# Fitting an antibody Fv to a transposon-transfer assisting protein

A leucine on one helix of this target, a transposon-transfer assisting protein from Oscillospiraceae, meets three loops of the starting antibody at once. Around it lie methionines, more leucines and several glutamates.

Target: MNFNHEELMLMMLYNTGTRLGLVQELRLMQCYLMPDETALRELSENVIDKLKLLTDEQFAEIEFPMD

Starting Fv: VH: QVQLQQSGPRLVRPSQTLSLTCAISGDSISSSVTLWSWIRQSPSRGLEWLGRTYYLLSWVNDYAVSVKSRITVNPDTSRNQFTLQLNSVTPEDTALYYCARTKNPRTQFDIWGQGTLVTVSS VL: QSALTQPASVSGSPGQSITISCTGTSSDVGYFNDVSWYQQHPDKAPKVLLYEVNKRPSGVSSRFSGSKSGNTASLTISGLQAEDQADYHCSSLARLRRPVFGGGTKLTVL

Modelled complex:
């Protein structure tokens, strides 16, 4: 499963340490988006869709870029 | 060296809008997923995070529930600064206000402004 | 109301060790490893002492250490010195990774 740069940055920002925890946080974040924040809504939906296709083990192996 | 320099009025009357500015040097406000926050401190409430702004494909705002109806945090990329606007203030909003940075993936506030004491009174 | 509970004050004598607690819910403290501690001297901005429970930034003395058990994080200051007299704040992340703070602890060095 490939995540682009912006997807990885969003995942790092909301990461809770588990795949399902991250999905839950992104869904909650979507409830606070303004109507004109469509780019972030779409980005988060793409991330959620990809996370649903992973196992927890595959999620744990994702390497996030560090500064 | 990254530095945050605050400015703004120190006295605000009840029902008016509190406005503060945080100027950034040594870093860019549009650095990807760098979080720019406002935090206030009062003797009765301690430190209280108010909200943040960050850039990820577009500018995103995230506000504490307690102030969400009254707060706006605005980035200004041309001046490399961000502002706090808090509407309809009361004496309970009297506090020492700080701006602060969090650099994702770290979660601590690693750089703080010098603080601005804002008094709300008639 | 502070989301995290700290004792209002703690005191110790030079050379002793003291511990400051910070207690929240499992989703604020026990679930996440994003606990930070800040030292604040009078009329100064807070300064990071510890992050990620027990990590020290460059330039912070090894006399400062941190731990977490259950819903309680702890800051321990060993070899207490007069300049340690300050306010100490804990912080963690709540839902949406929004920062929350403890009420602060005033440390007096006798």
């Amino acid at each position: 499963m490939n995540f682009n740069h912006e997807e990885l940055m969003l995942m790092m920002l909301y990461n809770t340490g588990t795949r399902l925890g991250l999905v839950q946080e992104l869904r909650l974040m979507q409830c606070y988006l303004m109507p004109d924040e469509t780019a972030l809504r779409e980005l988060s939906e793409n991330v959620i869709d990809k996370l649903k296709l992973l196992t927890d083990e595959q999620f744990a192996e994702i390497e996030f870029p560090m500064d | 060296q990254v530095q945050l320099q605050q400015s703004g009025p120190r006295l605000v009357r009840p029902s008016q809008t509190l406005s503060l500015t945080c100027a950034i040097s040594g870093d860019s406000i549009s650095s990807s997923v760098t979080l720019w926050s406002w935090i206030r401190q009062s003797p009765s409430r301690g430190l209280e995070w108010l909200g943040r702004t960050y850039y990820l494909l577009s500018w995103v705002n995230d506000y504490a529930v307690s102030v969400k109806s009254r707060i706006t945090v605005n980035p200004d990329t041309s001046r490399n600064q961000f502002t706090l606007q808090l509407n309809s203030v009361t004496p309970e909003d009297t506090a020492l206000y700080y701006c602060a940075r969090t650099k994702n993936p770290r979660t601590q506030f690693d750089i703080w402004g010098q603080g601005t004491l804002v008094t709300v009174s008639s | 109301q502070s989301a995290l509970t700290q004792p209002a004050s703690v005191s110790g004598s030079p050379g002793q060790s003291i511990t400051i607690s910070c207690t929240g819910t499992s989703s604020d403290v026990g679930y996440f490893n994003d606990v930070s501690w800040y030292q604040q001297h009078p009329d100064k901005a807070p300064k990071v002492l510890l992050y990620e429970v027990n990590k020290r930034p460059s330039g912070v003395s090894s006399r400062f250490s941190g731990s977490k058990s259950g819903n309680t994080a702890s800051l321990t200051i060993s070899g207490l010195q007069a300049e340690d007299q300050a306010d100490y704040h804990c912080s963690s992340l709540a839902r949406l990774r929004r920062p929350v703070f403890g009420g602060g602890t005033k440390l007096t060095v006798l």

All structures here are predicted, and each outcome comes from comparing computed interfaces, with nothing measured. Numbering runs sequentially along each chain. Antibody residues are marked VH or VL, and unmarked residues belong to the target.

## The VL edge and CDR-H2

Round 1 tries VL F32Q in CDR-L1, where the phenylalanine has no consistent target contact. The replacement is predicted to be neutral and is not kept. Glutamine rests against T16 and hydrogen bonds to its backbone, perhaps only replacing a bond to water.

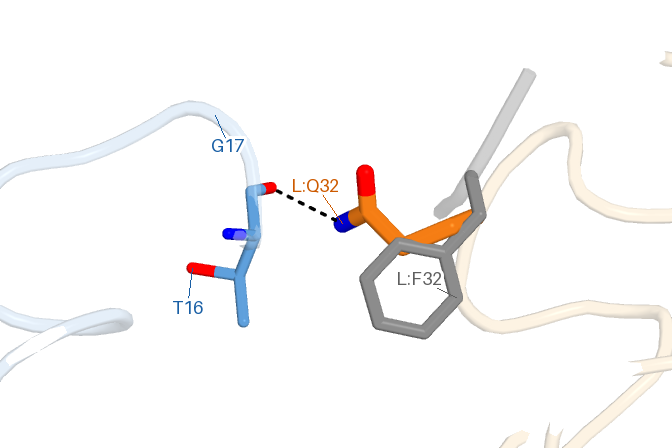
VL F32Q near T16 and G17, with the old side chain gray, the new one orange and target residues blue. Only one of the repeated predictions is pictured each time, with dashes for its possible hydrogen bonds; only those that persist from model to model count as bonds in the text.

Round 2 pairs VL F32L with VH W59L, which removes a CDR-H2 tryptophan that grazes E37. The variant scores below the start. VL L32 reaches T16, VH L59 holds no contact, and M12 trades VH N104 for VH V33. Either replacement could be responsible.

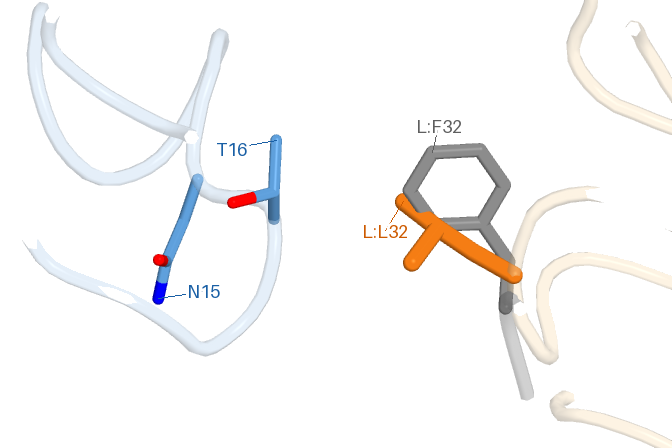
VL F32L beside N15 and T16.

Round 3 combines VH Y54P and VL R97S. The tyrosine lies against L13, while the arginine touches Y14 and hydrogen bonds to the backbone of L13 and N15. The modelled interface holds level, so the start stays. Proline still meets L13, and serine keeps the L13 bond. VH L35 and VH L56 lose contacts, but VH R106 takes over the N15 bond and VH V33 reaches M12, which may compensate.

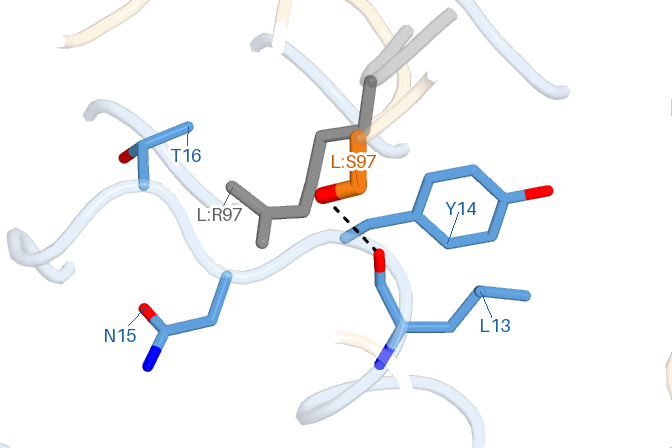
VL R97S with L13, Y14, N15 and T16.

In round 4, VL R95M replaces a CDR-L3 arginine that lies along L28 and forms a salt bridge with E25. It scores about the same as the start and is set aside. Methionine keeps only the L28 contact, suggesting that a long nonpolar side chain can stand in for the charged one.

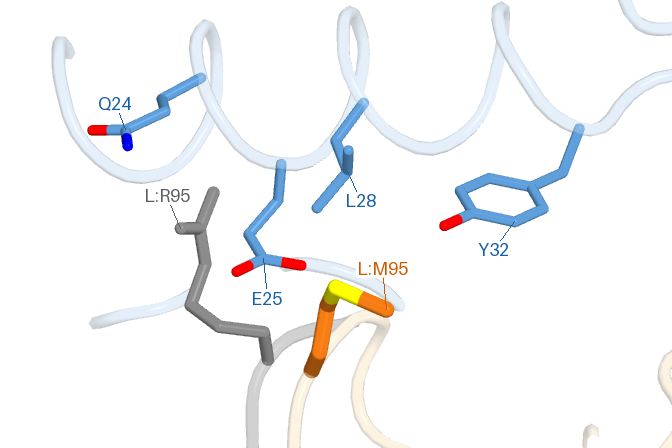
VL R95M among Q24, E25, L28 and Y32.

## CDR-H1 and the N-terminal helix

Round 5 makes VH S32Y, at a serine that only brushes M9. The modelled interface improves, making this the best design so far. Tyrosine covers H5, E6 and M9, and VH N104 gains L13. The ring probably spans helix surface that serine is too short to reach.

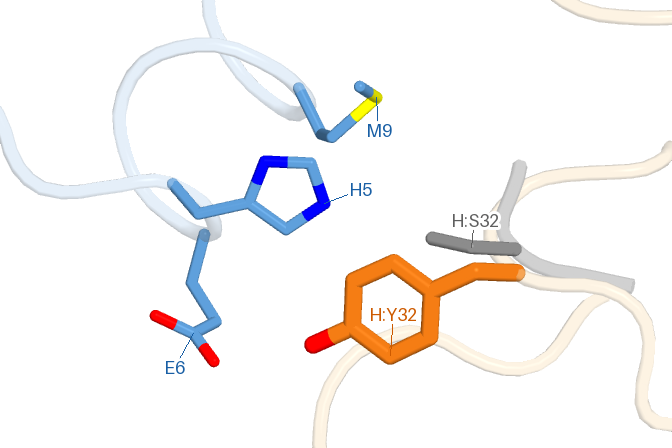
VH S32Y with H5, E6 and M9.

Round 6 introduces VH T34I and VL A94G, at two positions without lasting target contact. The pair scores far below the best design so far. Neither new residue engages the target, and VH Y32 loses M9. Altered loop shape is possible, but the contacts hardly explain so large a drop.

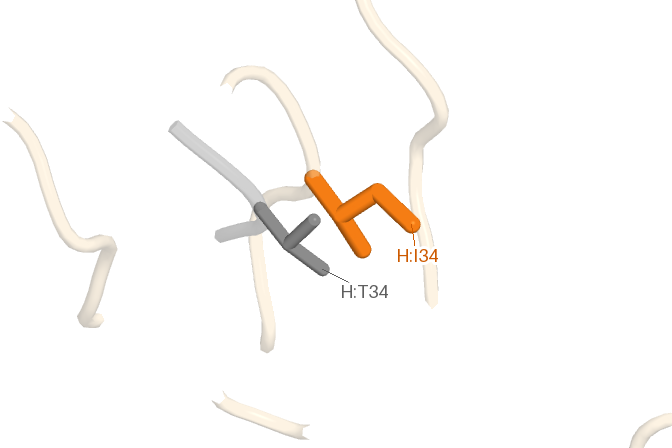
VH T34I, with no target residue near enough to draw.

Round 7 tests VH Y32H with VH L56Y, changing the ring on H5, E6 and M9 and the leucine on E6, L10 and L43. This is predicted to be strongly deleterious, and no reliable pose emerges. Tyrosine may be too bulky for the leucine's place between helices, though the histidine could also contribute.

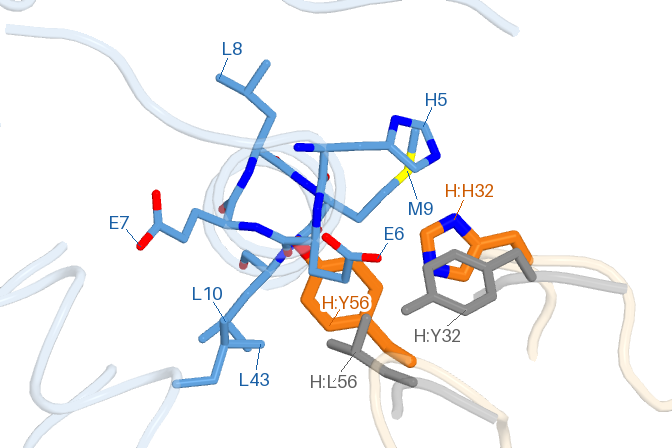
VH L56Y and VH Y32H laid onto the earlier pose, near H5, E6, M9, L10 and L43.

## The VH loops around L13

Round 8 makes VH Y54W. In the best design so far, this tyrosine touches L13 and also hydrogen bonds to Y14. The modelled interface deteriorates. Tryptophan contacts both residues without that bond, and VH Y32 loses E6, so the larger ring may shift the fit.

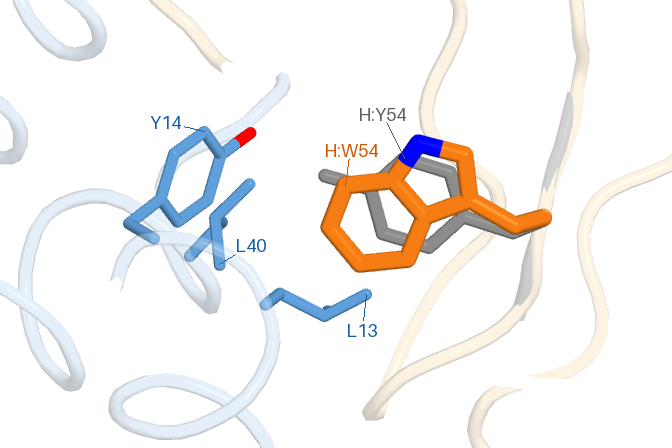
VH Y54W with L13, Y14 and L40.

Round 9 changes the same tyrosine through VH Y54Q and adds VH S58I, at a serine that skims A39. The variant scores far lower and cannot be placed confidently. Glutamine may cover L13 poorly, or isoleucine may crowd the loop, but there are no dependable contacts to check.

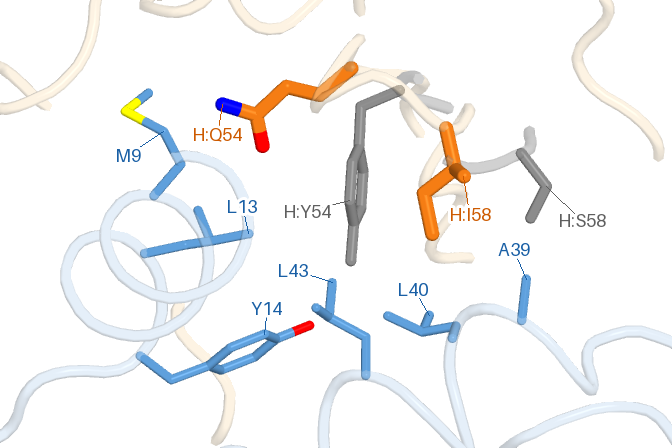
VH Y54Q and VH S58I near L13, Y14, A39 and L40.

In round 10, VH P105W replaces the CDR-H3 proline that sits on M12 and M66. It is predicted to be deleterious. Tryptophan reaches M9, M12 and L13, and VH N104 bonds to D67, but VH Y32 loses E6 and M9 while VH N104 loses M12. The big ring seems to gain surface at its neighbours' expense.

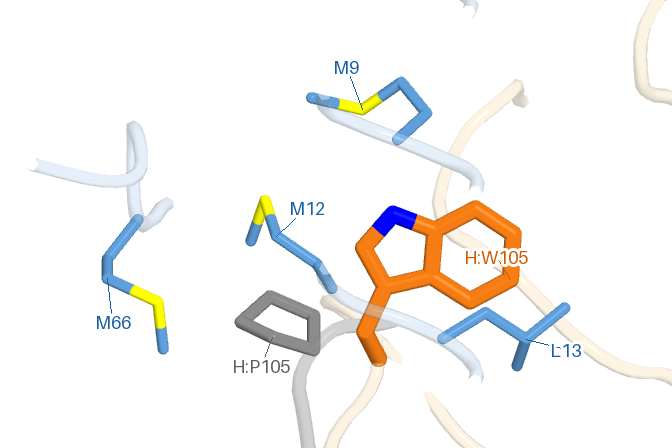
VH P105W with M9, M12, L13 and M66.

Round 11 combines VH Y32P and VH Y54W, replacing the tyrosine on H5, E6 and M9 and the one on L13 and Y14. The result scores below the best design so far. Proline makes no stable contact, tryptophan touches only L13, and VH N104 leaves M12. Reduced coverage of the helix is a plausible cause.

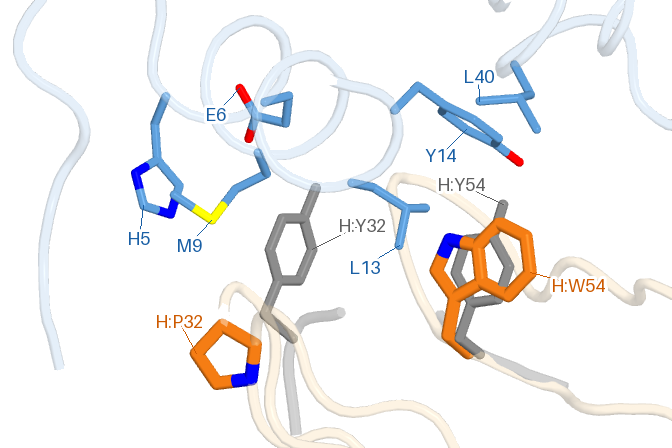
VH Y32P and VH Y54W near H5, E6, M9, L13 and Y14.

## The E37 loop and the CDR3 contacts

Round 12 brings in VH W59H and VH N61H, where both original residues just graze E37. Together they are predicted to be beneficial, and both are carried forward. VH H59 still only grazes E37, while VH H61 bonds to it through its own backbone. That bond may outweigh VH Y32 losing M9, although neither replacement is tested alone.

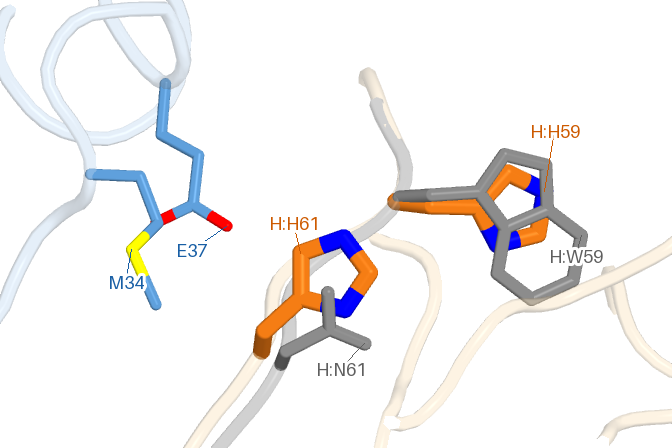
VH N61H and VH W59H with M34 and E37.

Round 13 tries VH R106Q, at a CDR-H3 arginine with no regular partner on the target. The modelled interface is essentially unchanged, and the replacement is not adopted. Glutamine finds no partner either, so the charge appears dispensable here.

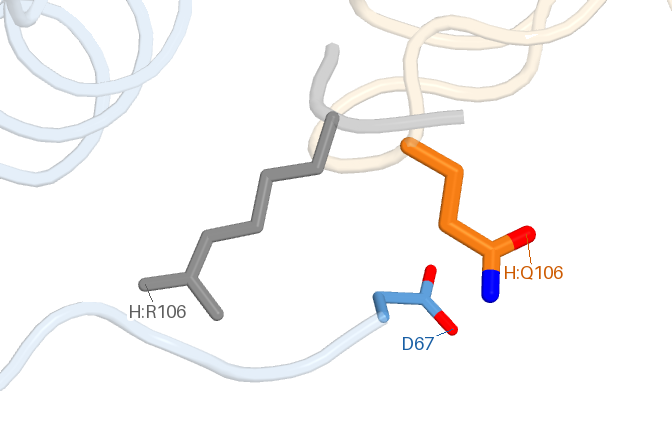
VH R106Q near D67.

Round 14 joins VL Y31R to VL R95N. The tyrosine touches T16, and the arginine holds E25 and L28. The modelled interface deteriorates sharply. VL R31 takes over the E25 salt bridge, but VL N95 scarcely reaches E25 or L28, and VH L56 loses L40. A relocated charge pair apparently cannot make up for lost packing.

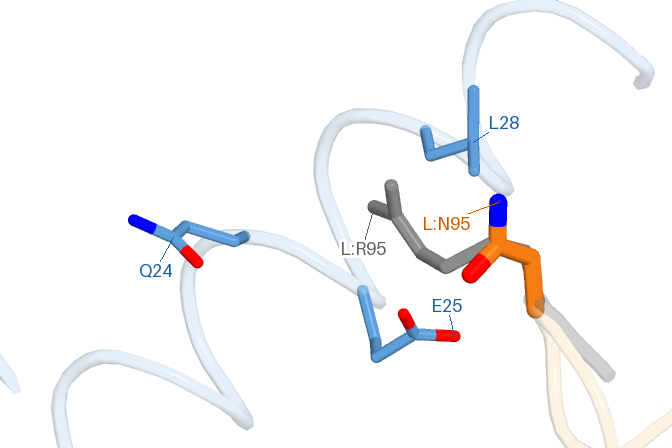
VL R95N with Q24, E25 and L28.

Round 15 makes VH L35I and VL R97D. The leucine contacts L13, and the arginine lies on Y14 while bonding to the backbone of L13 and N15. This variant scores far below the best design so far, with no trustworthy pose. Aspartate cannot donate hydrogen bonds to backbone carbonyls and may be repelled by this acidic target, though the branched isoleucine could share the blame.

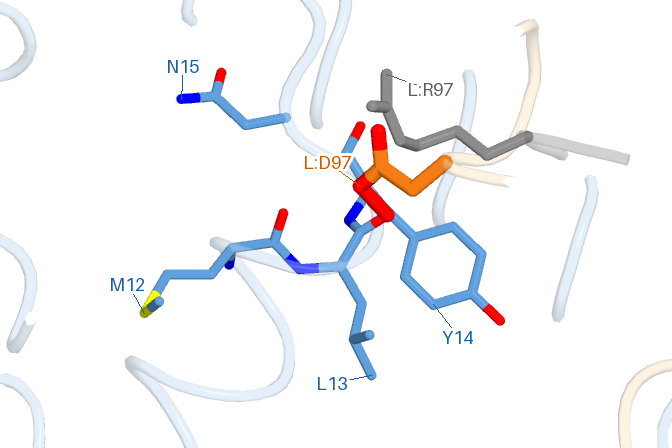
VL R97D with M12, L13, Y14 and N15.

## The flanks of CDR-H2 and CDR-H1

Round 16 tests VH H59L alone, at the histidine that lightly touches E37. It is predicted to be strongly deleterious. Leucine touches E37 just as lightly, so the contacts give no explanation. Since round 2 also fares worse with leucine here, the loop may prefer an aromatic ring.

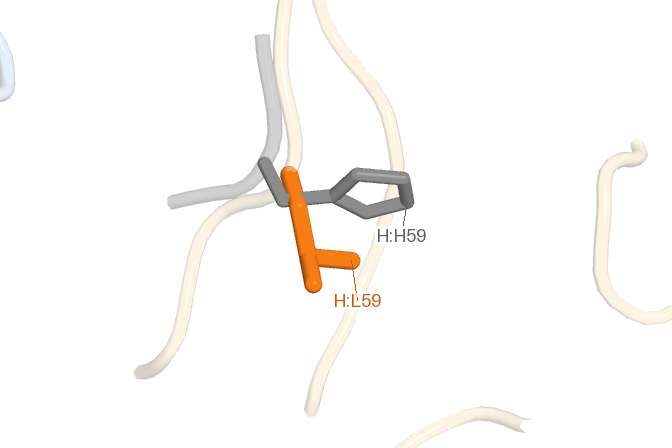
VH H59L, with no target residue within drawing range.

Round 17 couples VH V60I, at a valine resting on L40, with VH R106Q, at the arginine without a steady partner. The pair scores above the best design so far, and both are kept. Isoleucine retains L40 and adds E37, while glutamine remains unengaged. Because VH R106Q alone is neutral, the gain probably comes from isoleucine's extra carbon.

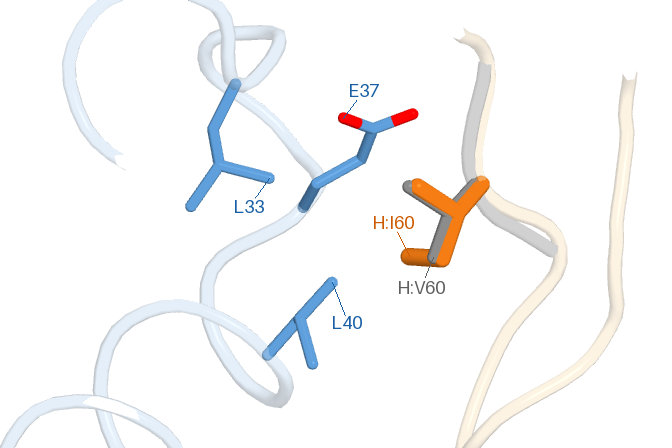
VH V60I with L33, E37 and L40.

Round 18 makes VH I29S and VH T34I, at CDR-H1 positions that hold no persistent target contact. The modelled interface improves, and both stay. Neither new residue engages the target, yet the VH S31 backbone now bonds to H5, and VH Y32 gains M12 and P65. The loop probably settles differently. VH T34I also appears in round 6, so the accompanying changes seem to matter.

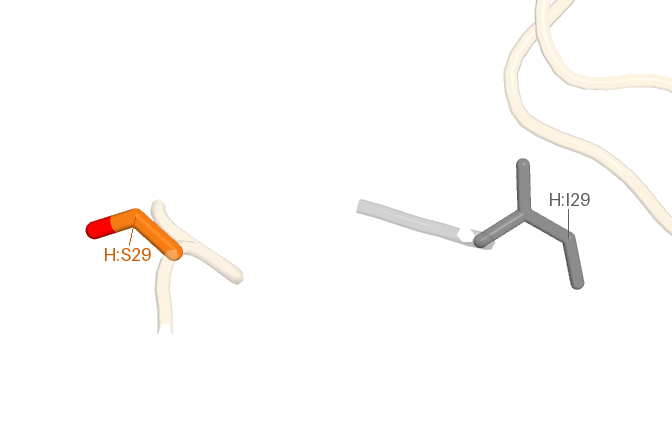
VH I29S, with the old binder laid onto the new pose and no target residue close enough to show.

## The interface as a whole

The round 18 design is the best overall and scores far above the start. It carries VH I29S, S32Y, T34I, W59H, V60I, N61H and R106Q, with VL unchanged.

Final Fv: VH: QVQLQQSGPRLVRPSQTLSLTCAISGDSSSSYVILWSWIRQSPSRGLEWLGRTYYLLSHIHDYAVSVKSRITVNPDTSRNQFTLQLNSVTPEDTALYYCARTKNPQTQFDIWGQGTLVTVSS VL: QSALTQPASVSGSPGQSITISCTGTSSDVGYFNDVSWYQQHPDKAPKVLLYEVNKRPSGVSSRFSGSKSGNTASLTISGLQAEDQADYHCSSLARLRRPVFGGGTKLTVL

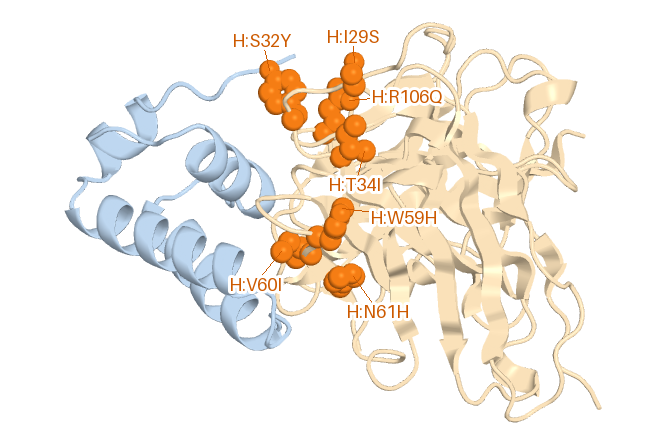
The whole final complex, with the target pale blue, the binder pale orange and side chains that differ from the start as orange spheres.

The predictions favor close, mostly nonpolar coverage of the helix bearing M9, M12 and L13. Tyrosine suits VH 32, where it ends up touching M9 and M12 and bonding to the backbone of M66 and D67. VH V33, VH L35 and VH Y54 surround L13, with compact VH P105 on M12. Aliphatic side chains at VH 56, 57 and 60 cover L10, L40 and L43, while the histidine pair at VH 59 and 61 suits the E37 loop.

In VL, the models favor a side chain at position 95 long enough to reach L28, charged or not, and a hydrogen bond donor at position 97 for the L13 backbone. VL L96, never varied, sits among Y14, L28, M29 and Y32.

The predictions argue against tryptophan at VH 54 or 105 and leucine at VH 59. On the weaker evidence of paired replacements, they also discourage removing the VH 32 tyrosine, enlarging VH 56, shortening VL 95 or making VL 97 acidic.